Interviewer: The target is a NifU family protein from Thermoprotei, possibly a single domain of it: MKNLRILAEEVAKIYNEKRAPEANLEIINVDETSSSVIVRITGSFCRTCGVDDWIVDYLYELKEKGIDAKLEDYYIDYEKEEAIAKFVVLGTKEND

The starting binder is a nanobody: QVQLQESGGGLVQPGGSLRLSCAASGFALSDYNMRWYRQAPGEEREFVAFIARGFDVTNYADSVKGRFTISRDNGKNTLYLQMNSLKPEDTAVYFCVASKHGKVLSWGQGTQVTVSS

Predicted structure:
Amino acid sequence: MKNLRILAEEVAKIYNEKRAPEANLEIINVDETSSSVIVRITGSFCRTCGVDDWIVDYLYELKEKGIDAKLEDYYIDYEKEEAIAKFVVLGTKEND
Amino acid sequence: QVQLQESGGGLVQPGGSLRLSCAASGFALSDYNMRWYRQAPGEEREFVAFIARGFDVTNYADSVKGRFTISRDNGKNTLYLQMNSLKPEDTAVYFCVASKHGKVLSWGQGTQVTVSS
Repeated sequence: MKNLRILAEEVAKIYNEKRAPEANLEIINVDETSSSVIVRITGSFCRTCGVDDWIVDYLYELKEKGIDAKLEDYYIDYEKEEAIAKFVVLGTKEND
Repeated sequence: QVQLQESGGGLVQPGGSLRLSCAASGFALSDYNMRWYRQAPGEEREFVAFIARGFDVTNYADSVKGRFTISRDNGKNTLYLQMNSLKPEDTAVYFCVASKHGKVLSWGQGTQVTVSS
């Protein structure tokens, strides 16, 4: 199984290829022990721009790479135009 | 042809309940993230509730948390908003929206909810 940080960064690259510059995702923490990934998403936030889509899209991209994960929690700061989200990887569909 | 059609709005007294429906045609509702927005006269549209496609993720505006519940029935291709403990400030036209990847597929036409004595 690939290292969690490597997997998270590969998916972040795919995320950004599809969505930058409107939304940009950065891995800010990876905890191998708890299998958690914390990301920062920045961009041009507005109230009707679907910011929650941007957050959930990382789960979608993880699933597309065969990585089973859940979104544990997130916060949106509209003044800073930043969201912080924590994901927990539960496993992979190919092999662990 | 892609279409969203809201229904279930109406006049209700404060403290009452309504359930809004949003019927999707031309696409599978389960493939999209869904939202409710509302707009009061002279105001900008405001976010009400979100439900993710394929995941157990929901989110609500602070003003409606604990009172409103978003849900969907994929078999009926329909999104719902259960609104309880309604207040005069909930008066608005309510719209459903389908999107994914931050891009809107379609907006509904809206259904009026009026909360008044």

Where do they meet?

Designer: Around the target's helix bearing Asp52, Asp53, Val56 and Tyr60, with the loop just before it and the strand residues Leu71 and Tyr74. All structures here are computed, and every verdict on binding comes from a predicted interface, not a measurement. Numbering runs sequentially along each chain, without an antibody scheme.

Interviewer: The first candidate pairs N33V in CDR1 with V57A in CDR2. What happens?

Designer: Computed binding goes down sharply. The binder's Asn33 hydrogen-bonds to target Asp53, and its Val57 rests against target Leu71. Valine cannot make that bond and alanine has less reach, but no reliable pose emerges and either could be responsible.

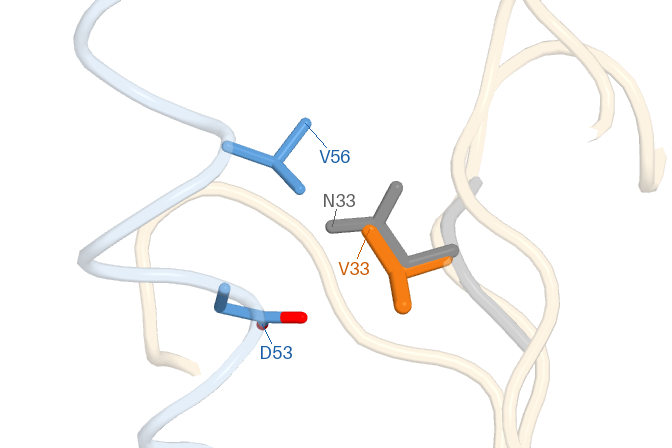
N33V laid onto the earlier pose near target Asp53 and Val56, with the old side chain gray, the new one orange and target residues blue. Here and below, any dashes link polar atoms that lie close in one sampled model; a bond that most other predictions lack is treated as absent in the text.

Interviewer: And N33K by itself?

Designer: Predicted affinity decreases steeply, and the placement is uncertain. Lysine might seem a natural partner for target Asp53, but the short asparagine probably fits where a long chain cannot.

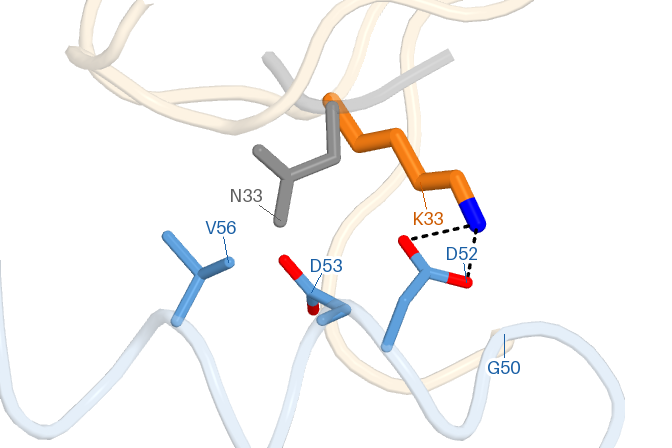
N33K with target Gly50, Asp52, Asp53 and Val56.

Interviewer: What about A52G in CDR2?

Designer: Computed binding goes far down, with no dependable pose. The binder's Ala52 lies against target Val56, and glycine removes that methyl group and may also loosen the backbone.

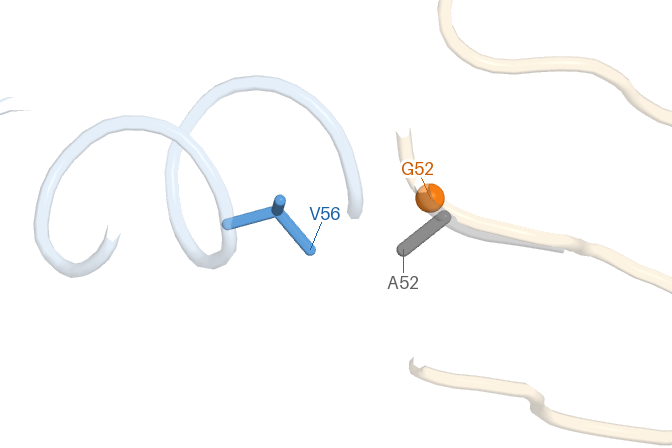
A52G beside target Val56.

Interviewer: K100P, in CDR3?

Designer: Predicted affinity decreases. Both lysine and proline only graze target Asp53, but the binder's Ser99 and Gly102 lose their hydrogen bonds to it. Proline plausibly reshapes the loop, and new contacts from binder His101 to target Asp53 and Trp54 do not compensate.

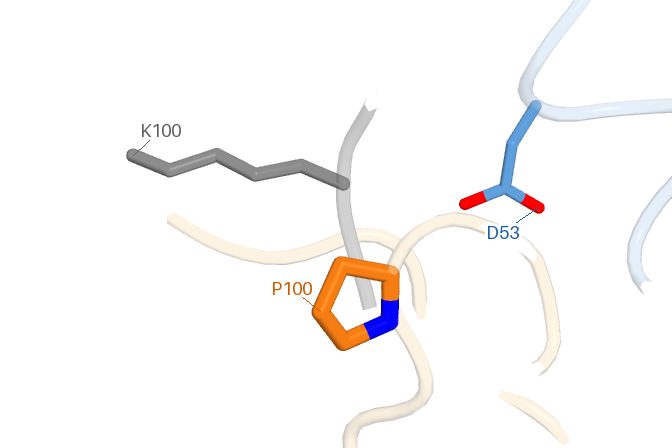
K100P beside target Asp53.

Interviewer: How does F55Y in CDR2 fare?

Designer: Computed binding is about unchanged, so phenylalanine stays. It lies across target Val56, Leu59, Tyr60 and Lys63, whereas tyrosine keeps no consistent contact. The contacts don't explain why that costs so little.

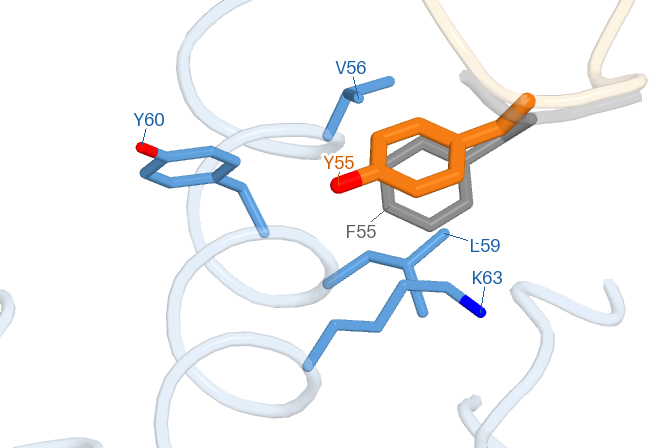
F55Y with target Val56, Leu59, Tyr60 and Lys63.

Interviewer: S99N, in CDR3?

Designer: There is a large decrease in predicted affinity. Serine's hydroxyl hydrogen-bonds to target Asp53. Asparagine can also donate, but it yields no trustworthy pose, perhaps because its amide is too long here.

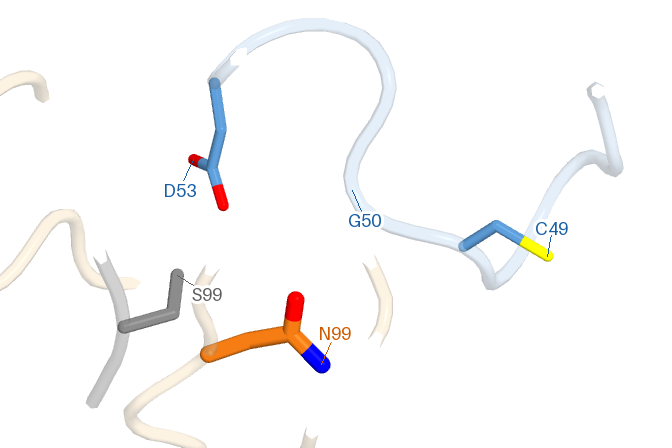
S99N with target Cys49, Gly50 and Asp53.

Interviewer: What do F50Y and N59R do together in CDR2?

Designer: Computed binding goes up, and this becomes the working design. The binder's Tyr50 keeps phenylalanine's contacts with target Asp52 and Val56, and adds a hydrogen bond to Asp53. Its Arg59 trades asparagine's hydrogen bonds to target Asp52 and Tyr74 for a salt bridge to Asp52, still leaning on Tyr74. Binder Tyr37, Val104 and Trp107 also settle against target Cys49. Both substitutions suit an acidic surface, but their shares cannot be separated.

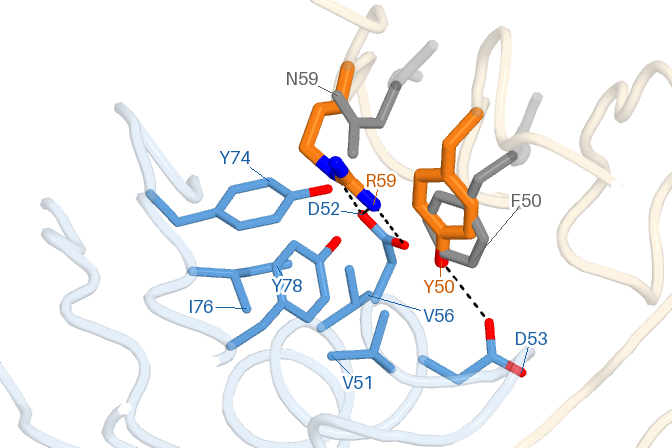
F50Y and N59R with target Asp52, Asp53, Val56 and Tyr74.

Interviewer: Next is R35F, in CDR1.

Designer: Predicted affinity increases, so the working design takes it on. Arginine touches target Cys49 and forms a salt bridge with Asp53, while phenylalanine sits against target Gly50 and Asp52. With other donors already serving Asp53, a flat ring may fill this space better than a flexible, charged chain.

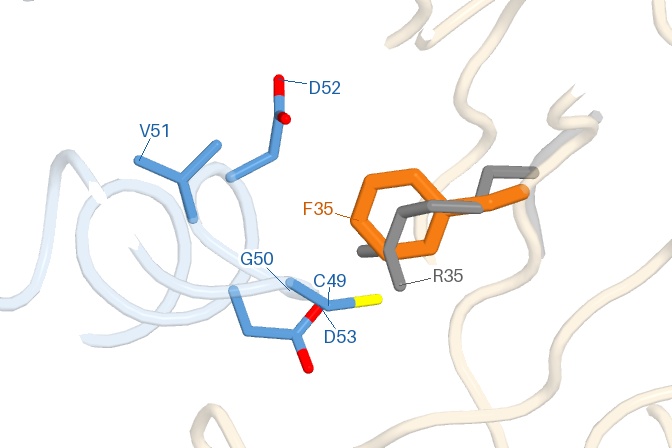
R35F with target Cys49, Gly50, Asp52 and Asp53.

Interviewer: And N33R?

Designer: Down goes computed binding, by a wide margin, leaving no credible pose. As with lysine, positive charge fails to replace asparagine's hydrogen bond to target Asp53, which again suggests a tight fit.

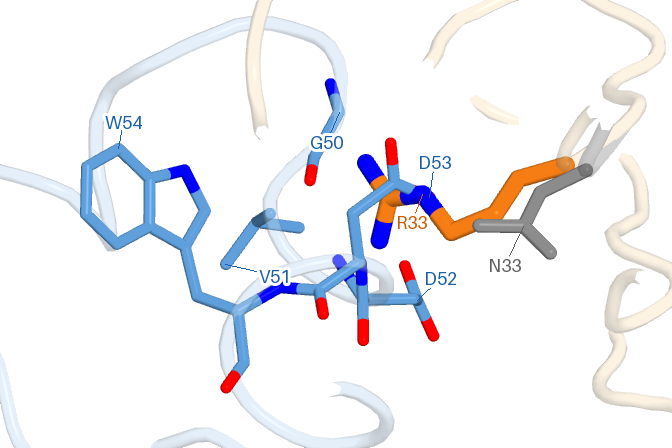
N33R laid onto the earlier pose near target Asp52, Asp53 and Trp54.

Interviewer: F35P with R59D?

Designer: Predicted affinity decreases greatly, and the complex cannot be modelled with confidence. Proline removes the ring lying on target Gly50 and Asp52. Aspartate would face target Asp52 with like charge, replacing an arginine that pairs with it, touches Tyr74 and hydrogen-bonds to Tyr78. Either could be costly.

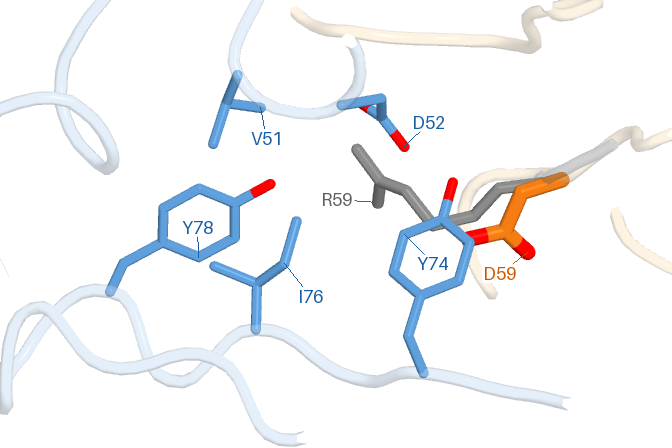
R59D laid onto the earlier pose near target Asp52, Tyr74 and Tyr78.

Interviewer: What about S99T?

Designer: Computed binding holds roughly level, and serine is retained. Threonine preserves the hydrogen bond to target Asp53. Given the asparagine result, a hydroxyl close to the backbone appears to be what matters.

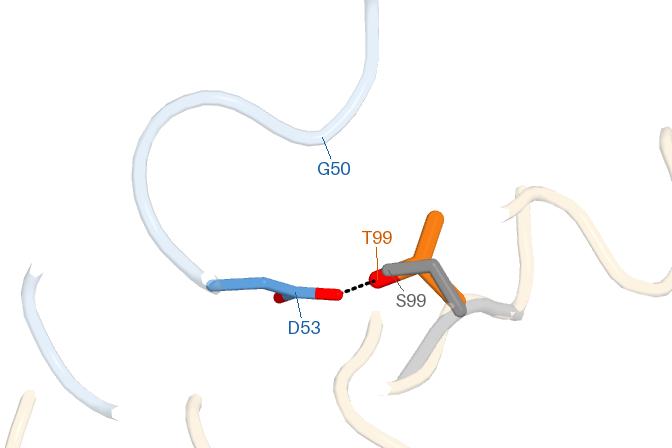
S99T with target Gly50 and Asp53.

Interviewer: V57M, in CDR2?

Designer: It brings a steep decrease in predicted affinity. Methionine touches target Leu71 and Tyr74 just as valine does, so the contacts offer no explanation. Valine's compact, branched shape may support the binder better.

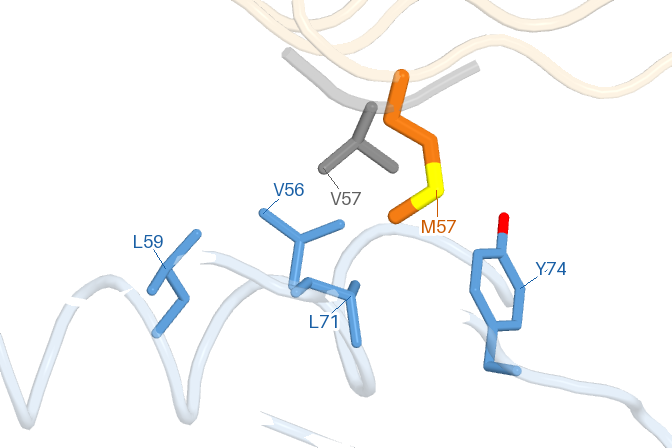
V57M with target Val56, Leu59, Leu71 and Tyr74.

Interviewer: R53N in CDR2, along with G102Y in CDR3?

Designer: Computed binding goes down heavily. The binder's Arg53 only brushes target Tyr60, and asparagine makes no lasting contact. Its Tyr102 keeps the backbone hydrogen bond to target Asp53 and reaches Arg19 and Trp54. Binder Arg59 gains a hydrogen bond to target Tyr74, but binder Val57 leaves that ring and binder Lys100 loses its backbone bond to Asp53. The added bulk may shift the fit, though neither substitution is isolated.

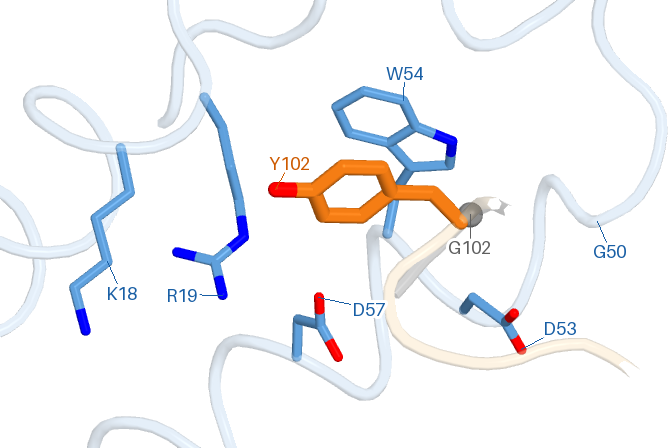
G102Y with target Arg19, Asp53, Trp54 and Asp57.

Interviewer: How about F35Y with A52L?

Designer: Predicted affinity decreases markedly, with no convincing pose. Both enlarge snug side chains, the first against target Gly50 and Asp52, the second against Val56. Crowding is plausible at either place.

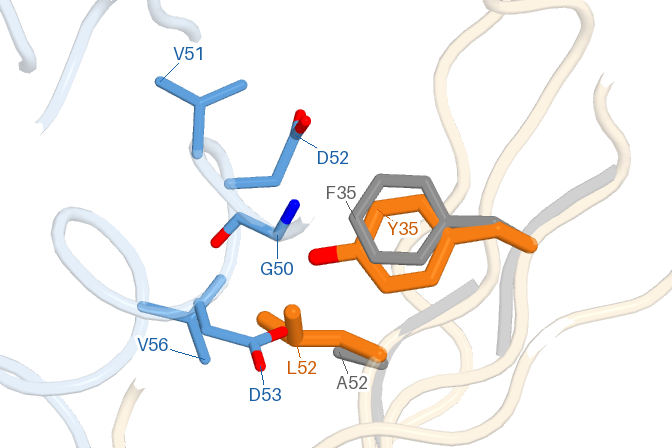
F35Y and A52L laid onto the earlier pose near target Gly50, Asp52 and Val56.

Interviewer: L29F in CDR1, plus G54D in CDR2?

Designer: Computed binding goes up, and both join the working design. Neither leucine nor phenylalanine at binder position 29 stays in touch with the target. The binder's Asp54 hydrogen-bonds to target Tyr60, where glycine made no regular contact, and binder Arg53 now bonds to it too. That could explain the gain, although Phe29 may help indirectly.

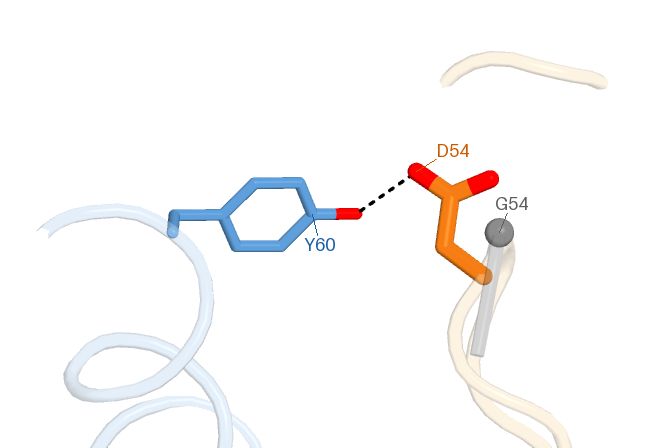
G54D beside target Tyr60.

Interviewer: And R53G?

Designer: Predicted affinity increases, so it is carried forward. Arginine's hydrogen bond and packing with target Tyr60 disappear, and glycine has no stable contact of its own. However, binder His101 now lies against Tyr60, and binder Val57 against target Val56. Removing the long side chain may let the loops sit closer.

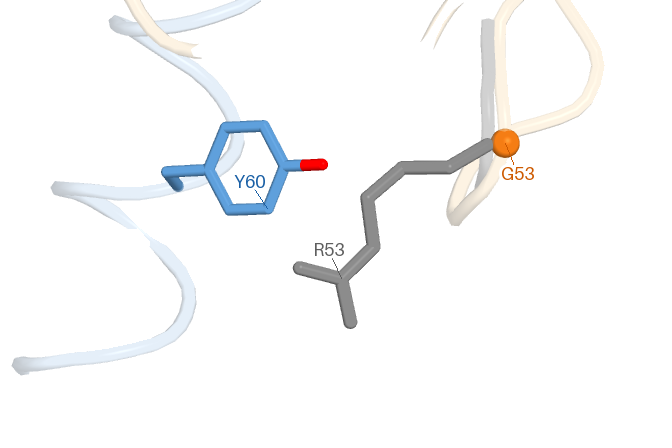
R53G beside target Tyr60.

Interviewer: Which design comes out best overall?

Designer: This one, with L29F, R35F, F50Y, R53G, G54D and N59R. Its interface is confidently modelled and its predicted affinity is far above the starting design's: QVQLQESGGGLVQPGGSLRLSCAASGFAFSDYNMFWYRQAPGEEREFVAYIAGDFDVTRYADSVKGRFTISRDNGKNTLYLQMNSLKPEDTAVYFCVASKHGKVLSWGQGTQVTVSS

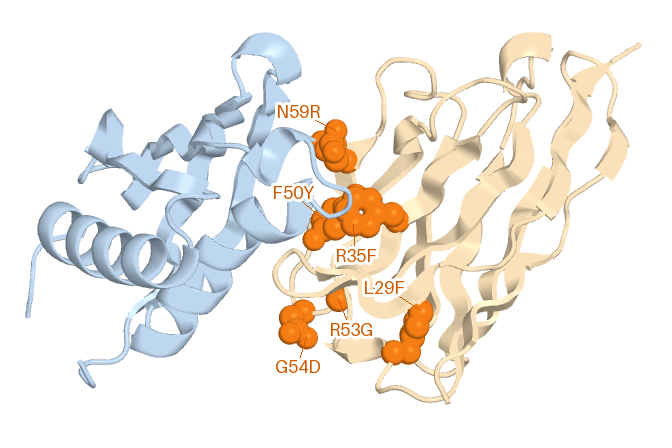
The whole final complex, with the target pale blue, the binder pale orange and side chains that differ from the start as orange spheres.

Interviewer: So what does this target want from a binder?

Designer: The predictions favor surrounding target Asp53 with well-placed hydrogen-bond donors: the binder's Asn33, Tyr50, serine or threonine at 99, and the backbone from 100 to 102. Arginine at 59 suits target Asp52, while binder His101 serves target Asp57 and Tyr60.

Around that polar core they favor close nonpolar contact. The binder's Phe35 covers target Gly50, its Tyr37, Val104 and Trp107 meet Cys49, and its Phe55 and Val57 cover the patch around Val56 and Leu71. Small residues suit binder positions 52 and 53, alanine and glycine respectively.

They disfavor long, positive side chains at binder position 33, glycine at 52, methionine at 57, asparagine at 99 and proline at 100. Even on this acidic site, positive charge seems useful only where its shape fits.